Student: What chemical problem does this site on the CRISPR-associated endonuclease Cas3'' from Claveliimonas bilis pose?

The target sequence is: MEKYVAHRNEFTGSIQTVKVHCENTAELCRKFSIPELKDFLFVIGLLHDVGKYQESFTKRINGANIRVEHSTCGALAACENYTTGPMALMMEYCIAGHHSGIPDGGFANDSSDMPTLQGRMKRQFEDYSEYKSELFLPELIVFLFNRIRVSKGYEPLI

The starting minibinder is: MDDDDDDDEDEEELYNIIKLVIKVLQRYMDGMGKPKGEFEIIIRILKKRLEKFEKRREKRKKRKK

The two are predicted to dock like this:
């Protein structure tokens, strides 16, 4: 019946949709956060599981014995919707790493089979774009990065 | 909806996400040539909040056993 399921309680049969899961996690992250990071943490929570909009994830939650990578989809969504810079890169690392730990940054010429952030961001995924119609992505204003002088000598989290 | 099991899963997601955010922020600060003390204080505050969350989470797990 429900098209996009993130979680099914095996005792009660109740479901949590991907929309509700992402929105709940976003609000928990916002409530946990300090004021300077509330929107930053909200967006991380909102996007972290958008890969569950893939058809293969629906098959898995319905019992298929398959593996479905979905954390990289959220990192790609962050990259697509938020402009380049240390803020977006930090979101990509957090989202890509929320299952398997923070990846190494890698190099621009990494192939898509590399487990680095650079490699993983080149991977192809099934259509997960339904998140665009279901989730409202806010404008991101992060005062922390505006108030912290970024050293010219720092390196990206490559 | 307000099922205890659903709340526990959402809190586990929060815990995992916040741990990763702290690690990423720490790595960003460590990469700065001259990190600002304000940024270090903010990371310290997040770590302290996470420690309190961990203690409540551990107490909840003990009650379920």
């Amino acid at each position: 019946m429900e098209k996009y399921v993130a979680h099914r309680n095996e005792f009660t049969g109740s479901i949590q949709t991907v929309k509700v899961h992402c929105e709940n996690t976003a609000e928990l992250c916002r409530k946990f956060s300090i004021p300077e990071l509330k929107d930053f943490l909200f967006v991380i929570g909102l996007l972290h599981d958008v890969g569950k909009y893939q058809e293969s994830f629906t098959k898995r939650i319905n019992g298929a014995n398959i593996r479905v990578e979905h954390s990289t989809c959220g990192a790609l969504a962050a990259c697509e919707n938020y402009t380049t810079g240390p803020m977006a890169l930090m979101m990509e690392y957090c989202i890509a790493g929320h299952h398997s730990g923070i990846p190494d940054g890698g190099f621009a010429n990494d192939s898509s089979d590399m487990p680095t952030l650079q490699g993983r961001m080149k991977r192809q995924f099934e259509d997960y774009s339904e998140y665009k119609s279901e989730l409202f992505l806010p404008e991101l204003i992060v005062f922390l990065f505006n108030r912290i002088r970024v050293s010219k000598g720092y390196e990206p989290l490559i | 909806m307000d099922d205890d099991d659903d709340d526990d899963e959402d809190e586990e997601e929060l815990y995992n996400i916040i741990k990763l955010v702290i690690k990423v922020l720490q790595r960003y600060m460590d990469g700065m040539g001259k990190p600002k003390g304000e940024f270090e204080i903010i990371i310290r505050i997040l770590k302290k909040r996470l420690e309190k969350f961990e203690k409540r989470r551990e107490k909840r797990k003990k009650r379920k056993k």

Tutor: Greasy helical surface lies beside a polar patch rich in histidines, so a binder must cover the first while finding hydrogen-bond partners in the second. This one brings two helices to the job. All structures and binding outcomes here are computed, not measured. Each variant is compared with the template, the best design so far, and its edits carry forward only if it does better.

Student: Binder Ile18, in the first helix, rests on target Phe32 and Leu41. Should I expect Ile18→Leu to boost binding?

Tutor: No, expect a decline. Leucine only grazes those residues, and binder Leu50 loses Phe32. The position of the branch probably matters for the fit.

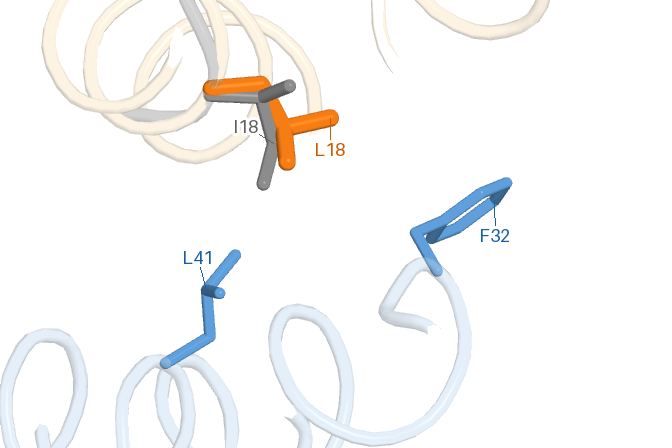
Ile18→Leu beside Phe32 and Leu41, with the old side chain gray, the new one orange and target residues blue. The close-ups each come from a single predicted structure, whose polar contacts are dashed; a bond that most other predictions lack is treated as absent in the text.

Student: Val24, further along, touches target Met90, Cys94 and Ile102. Is Val24→Tyr predicted to be better, worse or a tie?

Tutor: Worse. Tyrosine keeps Met90 and reaches Tyr93 but gives up Cys94 and Ile102, while binder Arg27 also leaves Ile102. Its hydroxyl-tipped ring may sit awkwardly in this greasy spot.

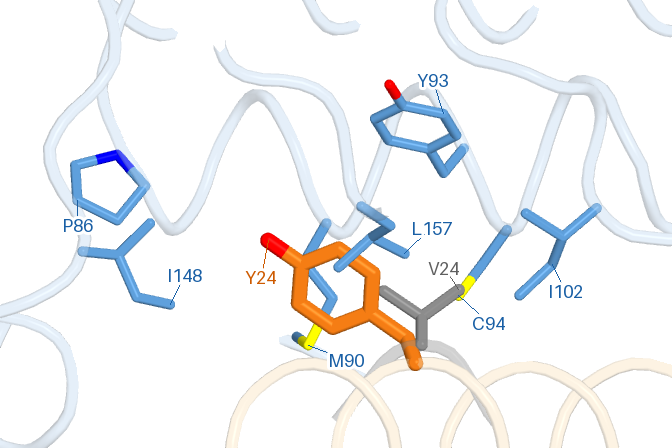
Val24→Tyr with target Met90, Tyr93, Cys94 and Ile102.

Student: Asp3, near the binder's N-terminus, has no lasting target contact. Does Asp3→Asn gain or lose predicted affinity?

Tutor: Neither; it is roughly conserved. Asparagine finds no steady partner either, so this charge seems dispensable.

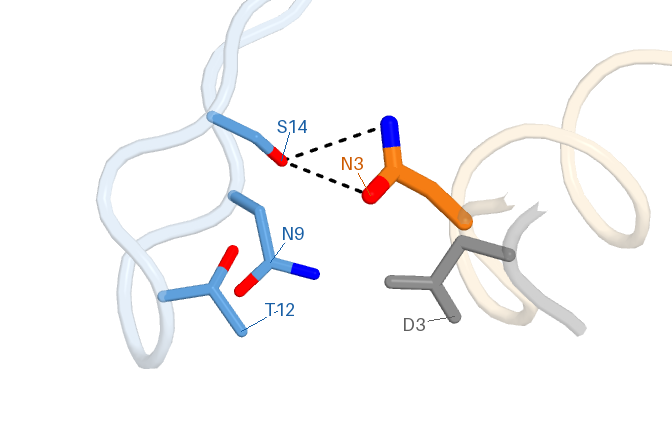
Asp3→Asn near target Asn9, Thr12 and Ser14.

Student: Glu9 hydrogen-bonds to target His7, Ile18 meets Phe32 and Leu41, and Lys23 touches Ile102. With Glu9→Asp + Ile18→Leu + Lys23→Arg, is the modelled binder less sticky?

Tutor: Yes, less sticky. Asp9 loses His7, Leu18 holds only Phe32, and Arg23 keeps Ile102. The leucine is already unfavorable alone, so it may account for the decline.

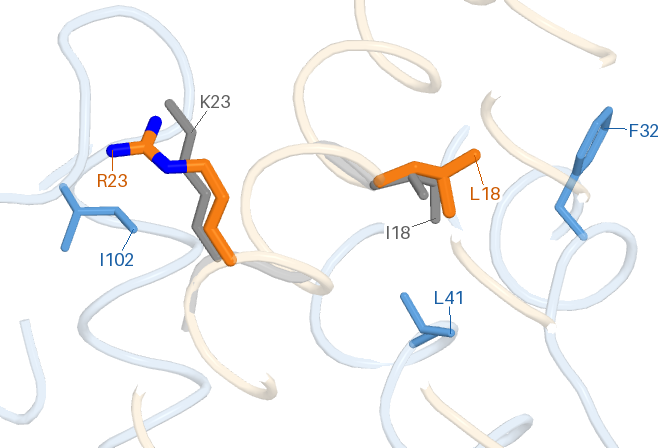
Ile18→Leu and Lys23→Arg with target Phe32, Leu41 and Ile102.

Student: Glu13, in the first helix, hydrogen-bonds to target His48, close to the like charge of Asp49. Is predicted binding gained or reduced with Glu13→Asp?

Tutor: Gained, and this becomes the template. Aspartate hydrogen-bonds to both His21 and His48 and nestles against them, while binder Asp10 adds a bond to target Asn24. Asp49 remains close, so the benefit likely comes from the shorter side chain placing its carboxylate within reach of both histidines.

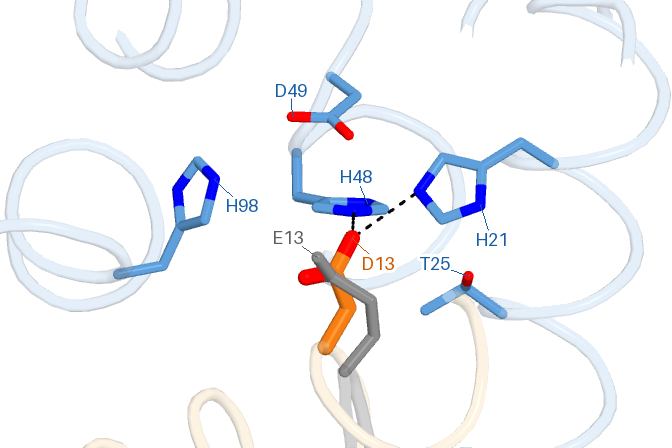
Glu13→Asp among target His21, His48 and Asp49.

Student: Leu20 lies on target Cys94, Gly97, His98 and Ile102, and Val24 on Met90, Cys94 and Ile102. The binder's Lys52 has no steady contact. Should I expect Leu20→Ala + Val24→Leu + Lys52→Ala to boost binding?

Tutor: Yes, a boost is predicted, and all three edits join the template. Ala20 touches only Ile102, Leu24 adds Tyr93 to valine's partners, and Ala52 stays off the target. Binder Arg27 gains a hydrogen bond to the Pro103 backbone. Trimming one side chain while enlarging another a turn away may seat the helix better, but no single edit can take the credit.

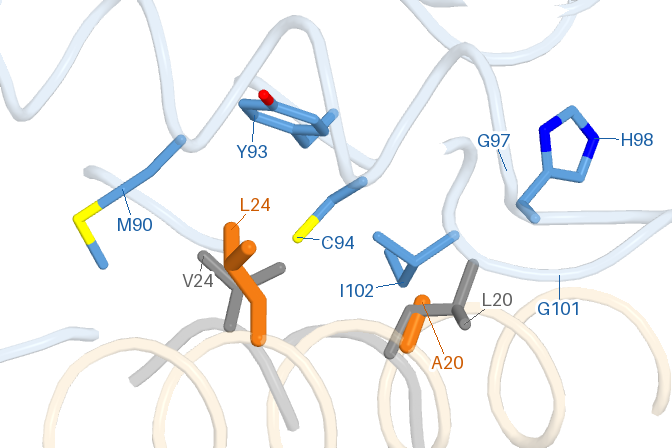
Val24→Leu and Leu20→Ala with target Met90, Tyr93, Cys94, His98 and Ile102.

Student: Asp10 hydrogen-bonds to target Gln16, His21 and Asn24, Leu14 covers Leu28, Cys29 and Phe32, and Pro35, in the binder's loop, has no stable partner. How would the prediction tag Asp10→Glu + Leu14→Thr + Pro35→Gln: better, worse or tie?

Tutor: Far worse. Glu10 loses the His21 hydrogen bond and Thr14 no longer reaches Phe32, although Gln35 touches target Arg147. Disturbing the polar and greasy patches together is a plausible cause.

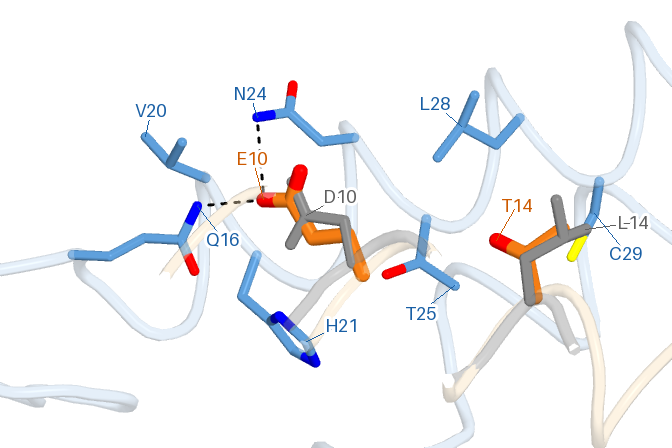
Asp10→Glu and Leu14→Thr with target Gln16, His21, Asn24, Leu28 and Cys29.

Student: Glu11 brushes target Leu28, Ile17 sits against Cys29, Ile44 and His48, and Ile42, in the second helix, meets Ile34. Does Glu11→Met + Ile17→Val + Ile42→Leu gain or lose modelled affinity?

Tutor: It loses affinity. Met11 settles on Leu28 and Leu42 adds Glu36, but Val17 drops His48. The smaller valine may leave a gap, though the effects cannot be separated.

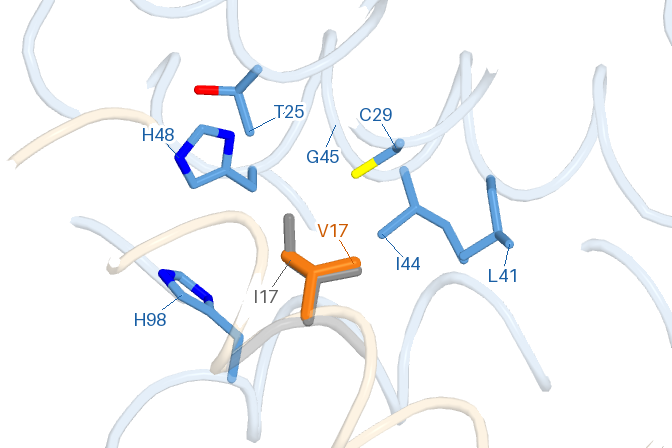
Ile17→Val with target Cys29, Ile44 and His48.

Student: Leu14, Arg49 and Leu50 all touch target Phe32, and Arg49 hydrogen-bonds to the backbone of Phe32 and Ser33. Would Leu14→Arg + Arg49→Gln + Leu50→Ile make the binder less sticky in the prediction?

Tutor: Yes. Arg14 keeps Leu28 and Cys29 but leaves Phe32, Gln49 touches Phe32 without the hydrogen bonds, and Ile50 loses steady contact. Together they probably loosen the grip both helices have around that ring.

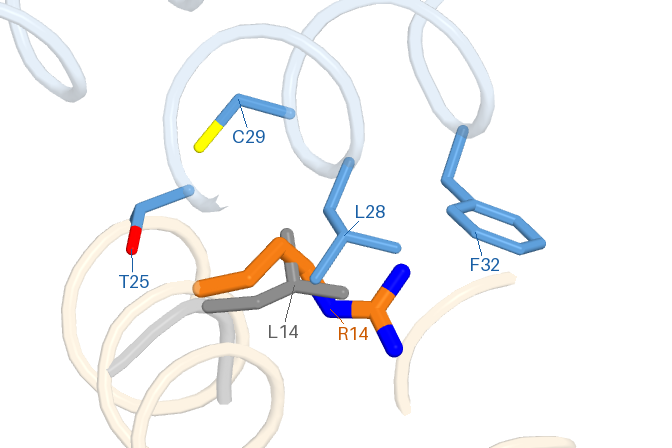
Leu14→Arg with target Leu28, Cys29 and Phe32.

Student: Glu9 leans on target His7, Asp10 bonds to Gln16, His21 and Asn24, and Asp13 to His21 and His48. Is computed binding gained or reduced with Glu9→Thr + Asp10→Gln + Asp13→Tyr?

Tutor: Greatly reduced. Thr9 hardly reaches His7, and Gln10 trades Asn24 for Thr25. Tyr13 spreads across the histidines and bonds to the target's Lys52, but no longer hydrogen-bonds to His21 or His48. The new contacts seem a poor substitute for short carboxylates.

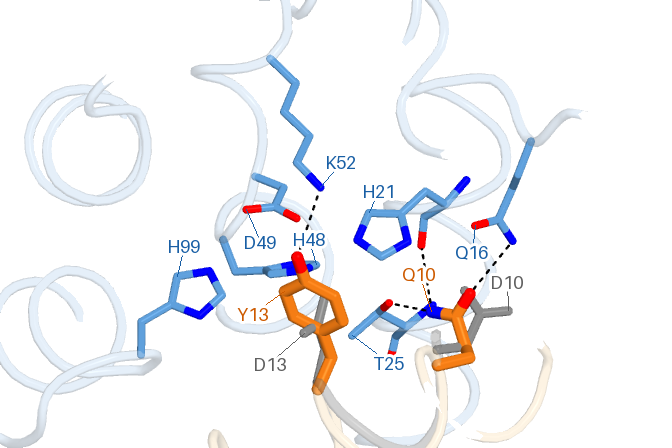
Asp13→Tyr and Asp10→Gln with target Gln16, His21, Thr25, His48 and Lys52.

Student: Should I expect a boost from Glu9→Ile alone, where glutamate leans on target His7?

Tutor: No, expect about the same binding. Isoleucine leans on His7 too, suggesting that this contact needs no charge.

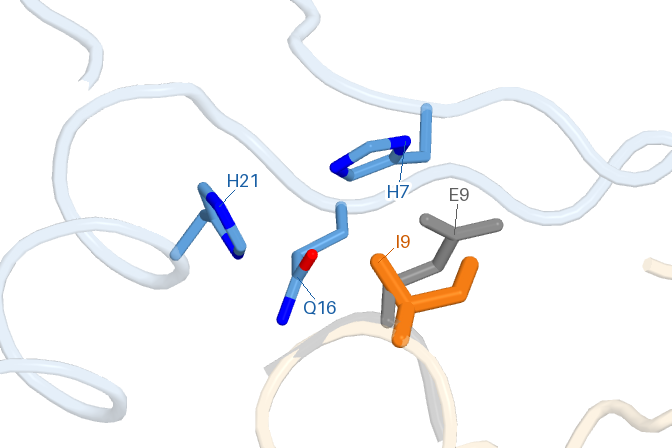
Glu9→Ile with target His7, Gln16 and His21.

Student: Take Asp10 again, with its bonds to target Gln16, His21 and Asn24. Is Asp10→Tyr better, worse or a tie in the prediction?

Tutor: Worse. Tyrosine still bonds to Gln16 and Asn24 and reaches Leu28, but loses the His21 hydrogen bond. Binder Asp13 also lies less snugly against its histidines, so the ring may crowd its neighbor.

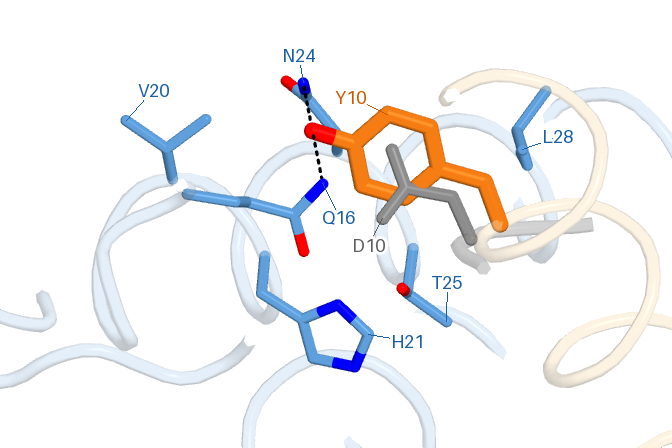
Asp10→Tyr with target Gln16, His21, Asn24 and Leu28.

Student: Phe39, in the second helix, has no persistent target contact in this template. Does Phe39→Leu gain or lose predicted affinity?

Tutor: Neither. Leucine also stays clear of the target, so the interface apparently has little use for the ring.

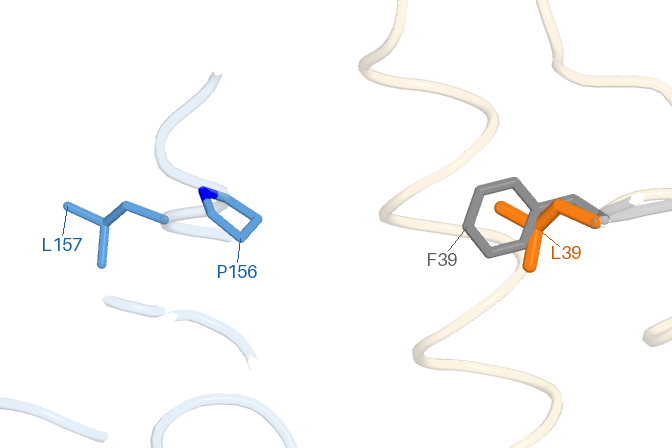
Phe39→Leu near target Pro156 and Leu157.

Student: Arg49 lies on target Phe32 and bonds to the backbone there and at Ser33. With Arg49→Met alone, is the modelled binder less sticky?

Tutor: Yes, much less. Methionine touches both residues but cannot donate those hydrogen bonds, and binder Ile18, Leu46 and Leu50 all lose Phe32. Arginine probably fastens the second helix so that the surrounding greasy side chains stay in place.

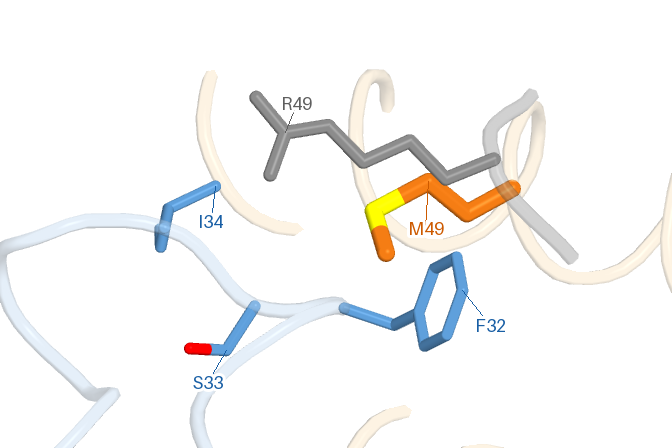
Arg49→Met with target Phe32, Ser33 and Ile34.

Student: Asp6, early in the first helix, rests against target Gln16. Is predicted binding gained or reduced with Asp6→Asn?

Tutor: Neither; it is essentially unchanged. Asparagine only skims Ser14 and Gln16, so this outlying contact seems to contribute little.

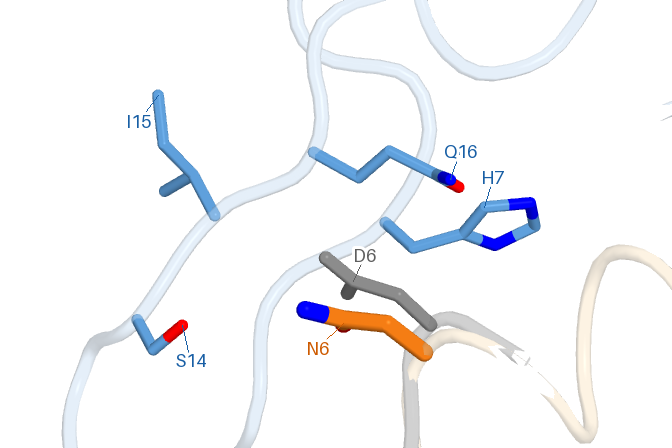
Asp6→Asn near target Ser14 and Gln16.

Student: Leu24 covers target Met90, Tyr93, Cys94 and Ile102. Should I expect Leu24→Phe to boost binding?

Tutor: No, expect little change. Phenylalanine loses Ile102 but keeps the rest, so a ring can fit. The earlier trouble with tyrosine may reflect its hydroxyl, or that template's bulkier Leu20.

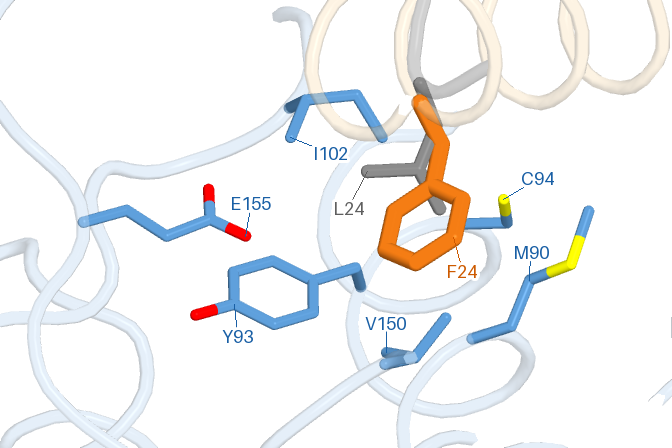
Leu24→Phe with target Met90, Tyr93, Cys94 and Ile102.

Student: Glu9 touches target His7, Lys23 touches Ile102, and Leu46, in the second helix, touches Phe32. What is the predicted tag for Glu9→Asp + Lys23→Phe + Leu46→Ala: better, worse or tie?

Tutor: Far worse. Asp9 only grazes His7 and His21, Phe23 keeps Ile102, and Ala46 scarcely reaches Phe32. The binder shifts on the target, with Leu24 leaving Cys94 and Arg27 losing Ile102 and Pro103. Weaker support at Phe32 could contribute, but the contacts do not single out a cause.

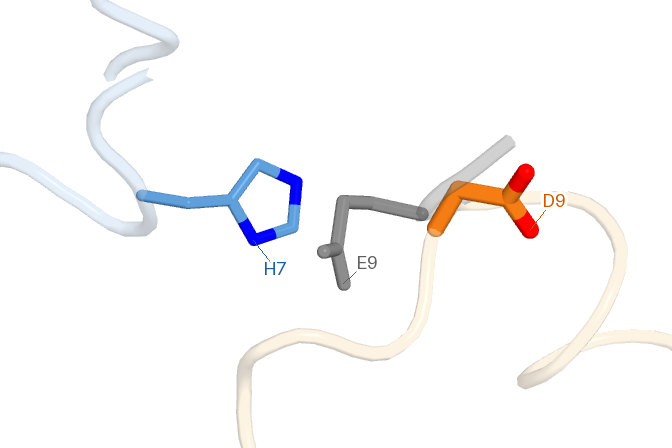
Glu9→Asp beside target His7.

Student: Which design comes out best overall?

Tutor: The one carrying Glu13→Asp + Leu20→Ala + Val24→Leu + Lys52→Ala. It is predicted to bind better than the start, with a confidently modelled interface.

Its sequence is: MDDDDDDDEDEEDLYNIIKAVIKLLQRYMDGMGKPKGEFEIIIRILKKRLEAFEKRREKRKKRKK

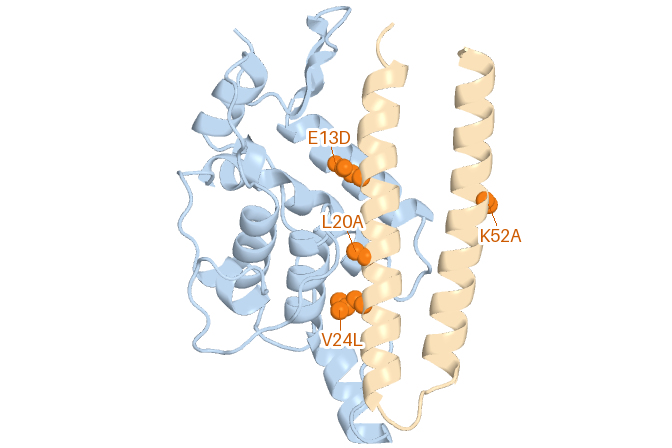
The final complex, with the target pale blue, the binder pale orange and side chains that differ from the start as orange spheres.

Student: So what does this target want from a binder?

Tutor: At the polar patch, the predictions favor short carboxylates: Asp10 facing target Gln16, His21 and Asn24, and Asp13 bridging His21 and His48. At target Phe32 they favor Arg49, bonded to the backbone, and an isoleucine at binder position 18. Binder Leu14, Leu46 and Leu50 complete that cluster and Ile17 fills the space by target Cys29, though these are edited only in combination. Toward target Met90, Cys94 and Ile102, the favored pairing is a small Ala20 with leucine or phenylalanine at position 24.

Binder positions 3, 6, 9 and 39 tolerate the single edits tried. The predictions argue against bulk in place of the two key aspartates, losing Arg49's hydrogen bonds, and thinning the greasy cover around Phe32, even when a variant picks up contacts elsewhere.